The site on this MarR family transcriptional regulator posed a mixed chemical problem: a binder had to cover a nonpolar patch of leucine and methionine while also suiting the acidic and basic side chains around it. The surface was mostly helical, with a short stretch of strand, and the starting design was an 83-residue minibinder. All structures and binding outcomes described here were predicted by computation, and none was measured in an assay.

Target sequence: MASSSTSAPTPADEDHRLIKDMVVRTLLLDVLERDIQTLDTLLLKMPEVYVLSLTRIQNEVLKEMLRLRKQMRTRGVKVLEETRGKDGIETVYLCRGYMQRFYMLWTFARNEVKKELSRHLQMDLTQT

Starting binder sequence: MVEIDDEELFELLSEALNVKDLRQAMLPFFRELSFGNAESKEEAIAIFRKFLRQVEDYRRKNGSSEDVEKAIEITKRMIEKLQ

Predicted starting complex, target first:
């Protein structure tokens, strides 16, 4: 029988998941804000309905991020720095005093953000 | 580690989301609080005071509203709790 991380998450796996979840939601907030600003520049017939809908998703995402922030505090995880480069995003964090790095390619991050936005919109983008 | 009441923080952020220009100020404010810049009470208070100035500037330029007054009230209350 092989022992593997797939049978139970390690503490380091959980810290990594918290950072990933936080970064994806930070990016989603940015995407929503940019889209809301764009909607404000258009001559739409009912712009307030669209802006309200996206703003309510921002509110839900903030609630999730506050819960994640609490979990990070409990586990001694703290983000030190975020760097957005040409090919991806890097987050440097402390995990109980030890410095760690998290990295996502933009192509992967885009898919993660899309999945989270779809969940908030109650859409299943995996349907065929 | 500075303790901030998550329910009060959420209430503040929700009020800011309802006001167009405050929504834009809210995202950097929340990012500063979330990314470890508030290691001490003094650092946290500075972040909240910066946001308070932005809300008060908004009120001066655009007038008052229930959401604006609540955002000011909650921010001031959270500053007092940190002191």
């Amino acid at each position: 029988m092989a022992s593997s991380s797939t049978s139970a998450p390690t503490p380091a796996d959980e810290d990594h998941r918290l950072i990933k979840d936080m970064v994806v939601r930070t990016l989603l907030l940015d995407v929503l804000e940019r889209d809301i600003q764009t909607l404000d520049t258009l001559l739409l017939k009912m712009p307030e309905v669209y802006v309200l809908s996206l703003t309510r998703i921002q509110n839900e995402v903030l609630k999730e991020m506050l819960r994640l922030r609490k979990q990070m505090r409990t586990r001694g995880v703290k983000v030190l720095e975020e760097t957005r480069g040409k090919d991806g995003i890097e987050t440097v964090y402390l995990c109980r005093g030890y410095m760690q790095r998290f990295y996502m390619l933009w192509t992967f991050a885009r898919n993660e953000v899309k999945k989270e936005l779809s969940r908030h919109l109650q859409m299943d983008l995996t349907q065929t | 580690m500075v303790e901030i009441d998550d329910e009060e923080l959420f209430e503040l952020l929700s009020e800011a989301l309802n006001v167009k220009d405050l929504r834009q100020a809210m995202l950097p404010f929340f990012r500063e609080l979330s990314f470890g810049n508030a290691e001490s009470k003094e650092e946290a208070i500075a972040i909240f005071r910066k946001f308070l100035r932005q809300v008060e500037d908004y009120r001066r330029k655009n007038g008052s509203s229930e959401d604006v007054e609540k955002a000011i009230e909650i921010t001031k209350r959270m500053i007092e709790k940190l002191q």

The binder's first two helices laid nonpolar side chains over target L62, M65 and L66. Around them, binder K20, R23 and R31 paired with target acids, and binder D6 and E39 with target bases. Each candidate was made from the incumbent, the best design up to that point, and its mutations were carried forward only if it ranked higher.

The first candidate, F35->Y in helix 2, ranked about level with the incumbent. The phenylalanine had rested against target V79. The tyrosine kept that contact, reached target M22, hydrogen-bonded to target T26 and made a backbone hydrogen bond with V79. There was evidently room for a hydroxyl, but the added contacts brought no predicted advantage.

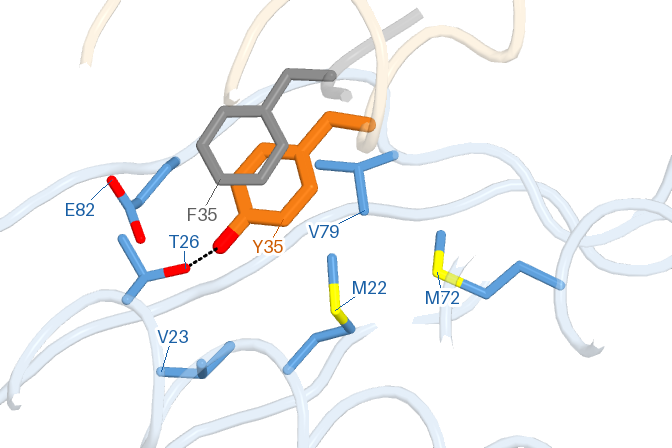
F35->Y near target M22, T26 and V79, with the old side chain in gray, the new one in orange and target residues in blue. In every panel, a dashed line is a polar contact in that particular model; the text goes by what most predictions agree on, which may be fewer bonds.

With R23->L in helix 2, computed binding went down sharply. The arginine had lain against target E33 and I36 and formed a salt bridge with E33. The leucine met target T55 and N59 instead, in a shifted pose where binder S14 lost its hydrogen bond to N59. The charge pair had probably helped hold the binder in register.

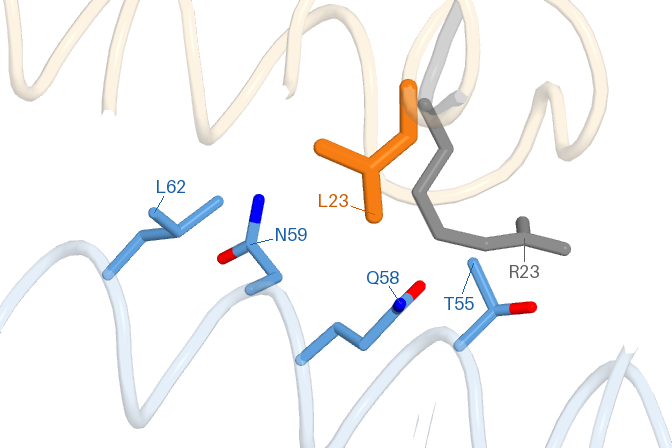
R23->L with target T55, Q58, N59 and L62, the old binder laid onto the new pose.

L33->F, also in helix 2 of the binder, came out far behind in the prediction. The backbone hydrogen bond to target R69 survived, and the ring added contact with that arginine. Elsewhere, binder R23 parted from target I36 and binder M26 from target L62, so accommodating the larger side chain may have unsettled the rest of the helix.

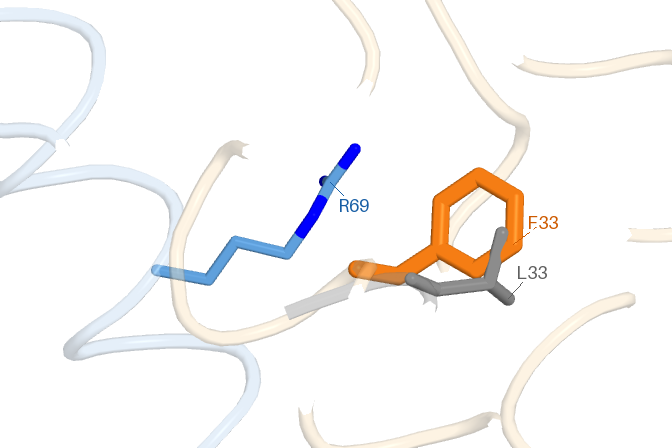
L33->F beside target R69.

The loop mutation E39->I gave a much poorer predicted binder. The glutamate had lain along target K78 and paired with its charge, whereas the isoleucine found no lasting partner. Binder F10 and S14 also lost their contacts with target N59. This suggested that the salt bridge steadied more than the loop itself.

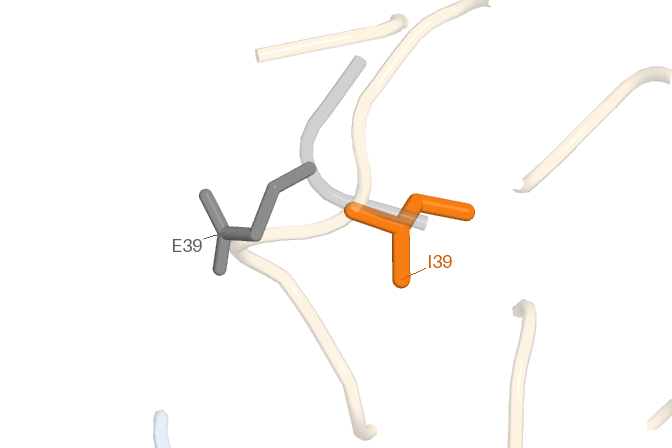
E39->I, with the old binder laid onto the new pose and no target residue near enough to draw.

A candidate combining F10->Q in helix 1 with S34->E in helix 2 ranked lower. The glutamine kept the phenylalanine's contacts with target K63 and L66 but not with N59. The serine had only grazed target M22 and R69, while the glutamate settled against M22. Binder E39 also stopped leaning on target K78. The decline could not be assigned to either mutation alone.

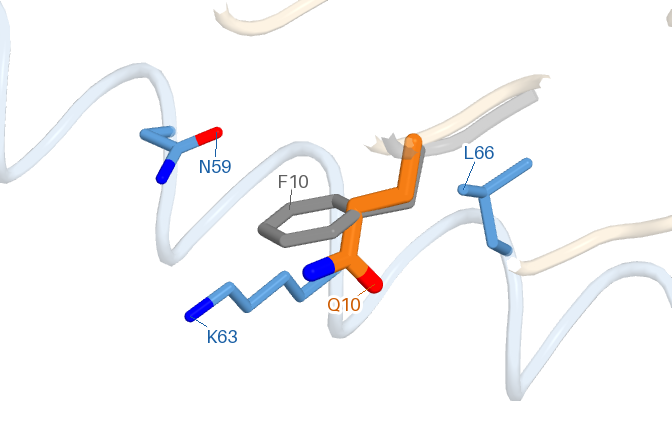
F10->Q with target N59, K63 and L66.

R23->W made the design far less likely to bind, by the model. The binder could not be placed reliably, so there were no new contacts to interpret. Tryptophan, like leucine, lacks the charge to pair with target E33, and the two results together suggested that nonpolar bulk was no substitute for the arginine.

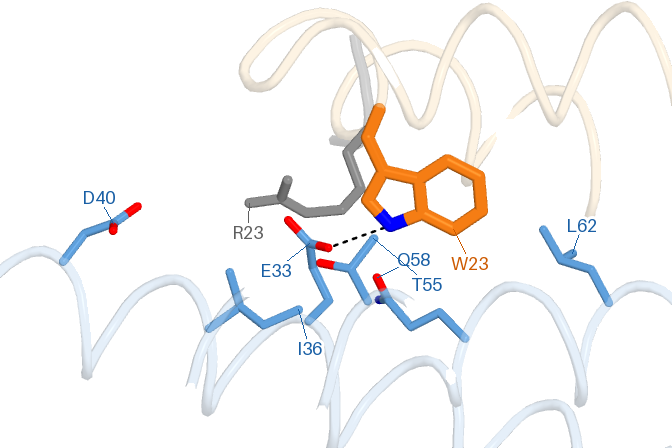
R23->W among target E33, I36, D40 and Q58.

Computed binding went up with F10->H. The histidine stayed against target K63 and L66, as the phenylalanine had, and turned a simple contact with target N59 into a hydrogen bond. A flat ring bearing polar nitrogens seemed well suited to a spot bordered by both a leucine and an amide. This candidate became the incumbent.

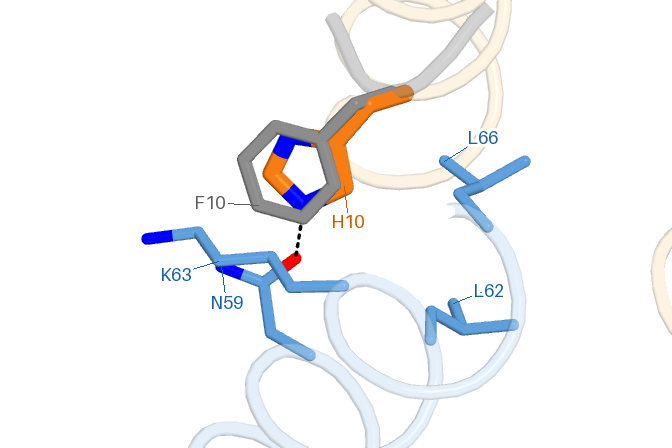
F10->H with target N59, L62, K63 and L66.

Together, L13->F in helix 1 and E39->Q in the loop ranked far lower. The leucine had sat firmly against target L62, but the phenylalanine only brushed it, and binder M26 lost its hold on L62 too. The glutamine still touched target K78 without forming a salt bridge. Either loss could have been responsible, and new contacts from binder R31 to target T26 and binder L33 to target R69 did not compensate.

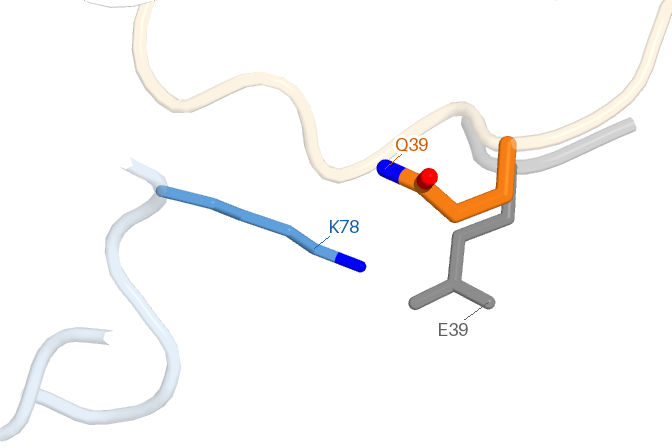
E39->Q beside target K78.

L9->Y in helix 1, paired with F35->L, fell far behind in the prediction. The tyrosine kept the leucine's contact with target L66, while binder position 35 left target V79 for M22. The binder moved on the target: its H10 lost the hydrogen bond to target N59, and its D6 traded target R69 and R73 for K70. Which mutation drove the movement was unresolved.

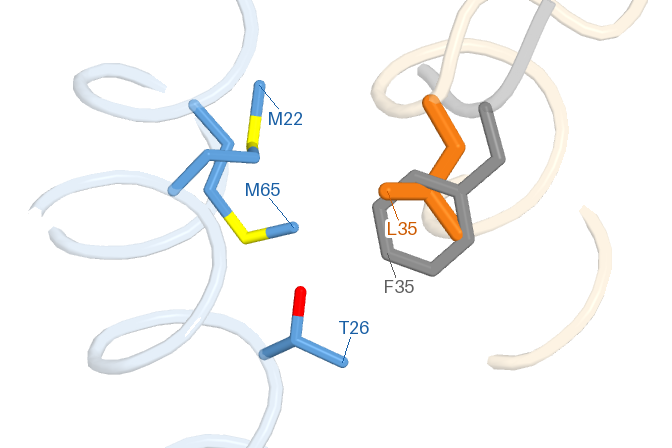
F35->L with target M22, T26 and M65, the old binder laid onto the new pose.

The candidate carrying H10->E and the loop mutation G36->A was a poorer predicted binder. The glutamate stayed against target K63 and L66 and gained a salt bridge to K63, but gave up the hydrogen bond to target N59. The glycine had skimmed target K78 and V79, whereas the alanine made no persistent contact. The new charge pair apparently did not outweigh what the two mutations cost.

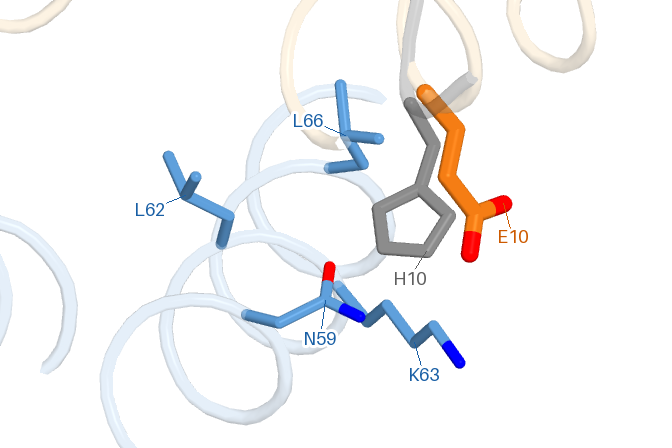
H10->E with target N59, L62, K63 and L66.

E11->K in helix 1 left computed binding essentially unchanged. Neither side chain engaged the target in a sustained way, which probably explained why a charge reversal was tolerated right beside binder H10. The incumbent stayed as it was.

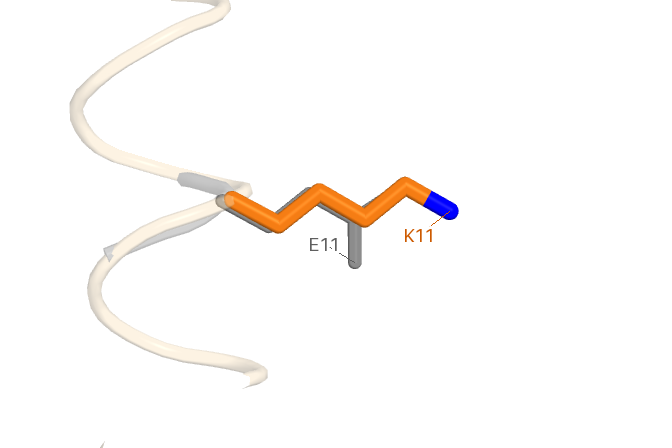
E11->K, with no target residue close enough to draw.

For D67->S in helix 4, the prediction was roughly a tie. Neither the aspartate nor the serine had a regular partner on the target, so removing the charge took nothing obvious from the interface.

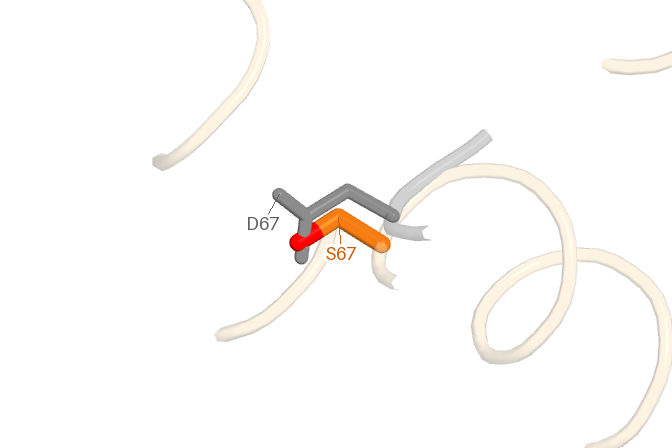
D67->S, with no target residue within drawing range.

M26->Y with F35->N, both in helix 2, ranked about the same as the incumbent. The tyrosine kept the methionine's contact with target L62 and added a hydrogen bond to target Q58, while the asparagine scarcely reached target V79, where the phenylalanine had rested. Binder R23 also bonded to Q58, and binder H10 switched its hydrogen bond to the backbone of target N59. The salt bridges from binder D6 to target R73 and binder K20 to target D40 disappeared. Gains and losses may have cancelled.

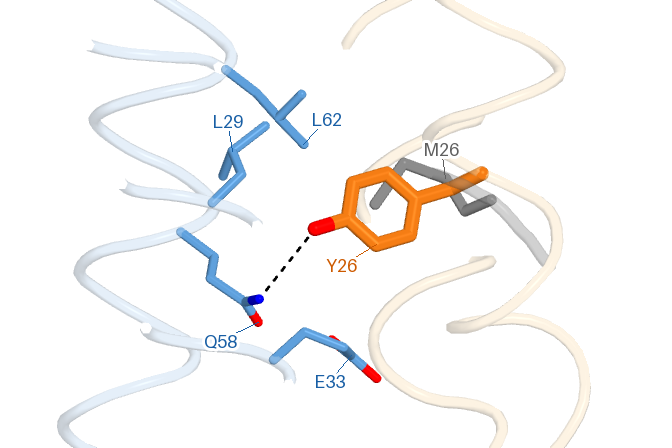
M26->Y with target L29, E33, Q58 and L62.

Combining D6->W in helix 1 with L27->N in helix 2 sent computed binding steeply down. The aspartate had paired with target R69 and R73, and the leucine had covered target L29 and E33. No trustworthy arrangement emerged for the new complex. Removing the charge and putting an amide into a packing position were both plausible causes.

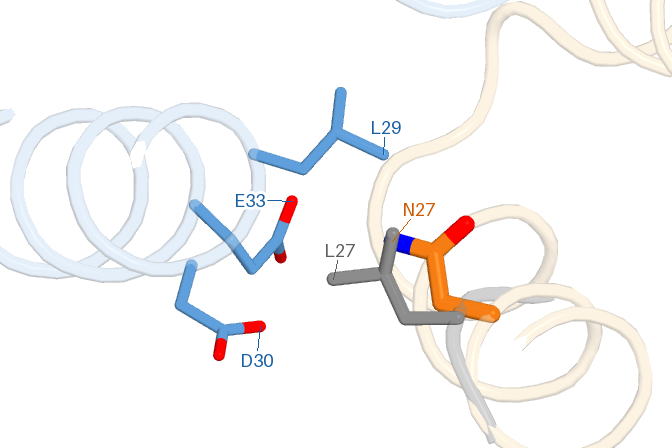
L27->N with target L29, D30 and E33, the variant laid onto the earlier design's pose.

Q24->L in helix 2, together with M78->L in helix 4, came out ahead in the prediction. In the incumbent, the glutamine had made only glancing contact with target E33 and Q37. The leucine lay against E33, presumably along the nonpolar part of that side chain. Binder position 78 had no lasting target contact before or after, though an effect through the binder's own fold could not be excluded. Binder E3 gained contact with target R73, while binder D6 lost its salt bridges to target R69 and R73, and binder R23 left target I36. Both mutations entered the incumbent, their separate contributions unknown.

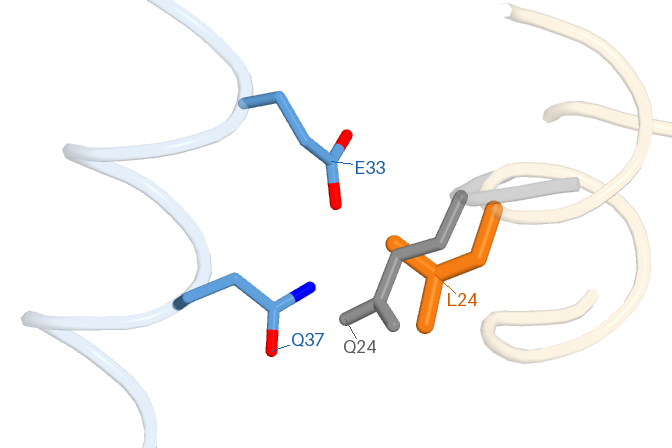
Q24->L beside target E33 and Q37.

The pairing of E11->K with E39->D produced a better predicted binder. The aspartate preserved the glutamate's contact and salt bridge with target K78, and binder position 11 remained clear of the target. Since E11->K alone had made little difference in an earlier incumbent, E39->D was the likelier contributor. The contacts did not explain the gain, although a shorter acid has less flexibility to lose on pairing. Both mutations were carried forward.

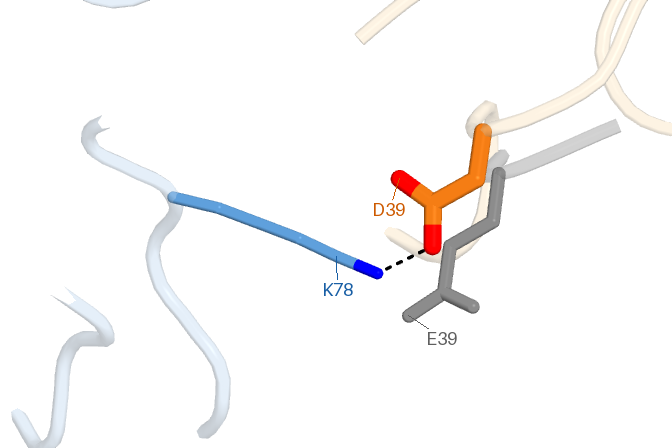
E39->D beside target K78.

With R31->V in helix 2, the model found binding much less likely. The arginine had formed a salt bridge with target D30, and the valine variant could not be positioned with any certainty. Valine is short, uncharged and less suited to helices, so the lost charge pair, a weakened helix or both may have been responsible.

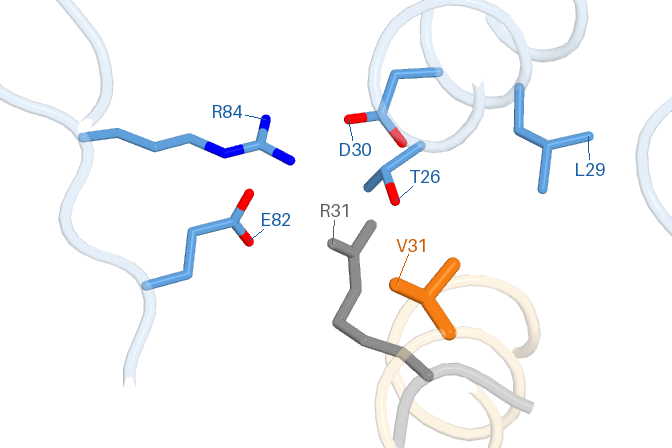
R31->V with target T26, L29, D30 and R84.

The best design overall carried F10->H, E11->K, Q24->L, E39->D and M78->L. It ranked far higher than the starting design, and its interface was predicted with confidence.

Final binder sequence: MVEIDDEELHKLLSEALNVKDLRLAMLPFFRELSFGNADSKEEAIAIFRKFLRQVEDYRRKNGSSEDVEKAIEITKRLIEKLQ

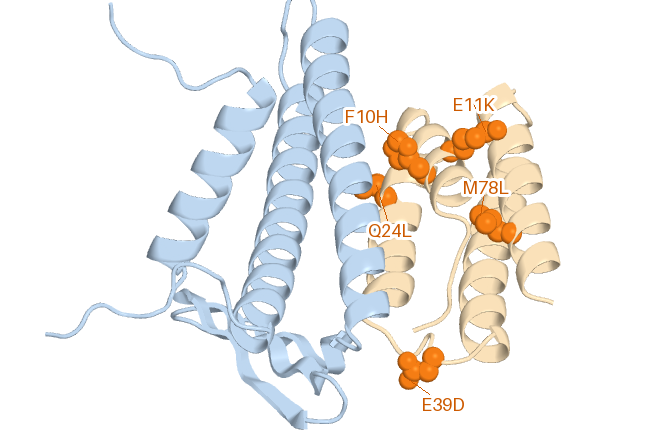
The whole final complex, with the target in pale blue, the binder in pale orange and side chains that differ from the start as orange spheres.

The predictions favored a nonpolar center with matched charges around it. In the best design, binder L9, L13, L17, M26 and F30 covered the patch around target L62, M65 and L66, binder L24 and L27 lay against target E33, and binder F35 met target M22 and V79. Most of these residues were never varied alone, although position 35 accepted tyrosine, and also asparagine when accompanied by M26->Y. At binder position 10 the preferred side chain was histidine, which could lie against target K63 and L66 while joining binder S14 in hydrogen bonding to target N59.

At the rim, the model favored arginine at binder positions 23 and 31, facing target E33 and D30, and an acid at position 39, probably best an aspartate, facing target K78. Every candidate that removed one of these charges ranked far lower, making this the clearest thing to avoid. The salt bridges of binder D6, by contrast, could be lost in a design that ranked higher. The predictions also disfavored phenylalanine at binder position 33 and, less certainly because other mutations came with them, large aromatic residues at positions 6, 9 and 13.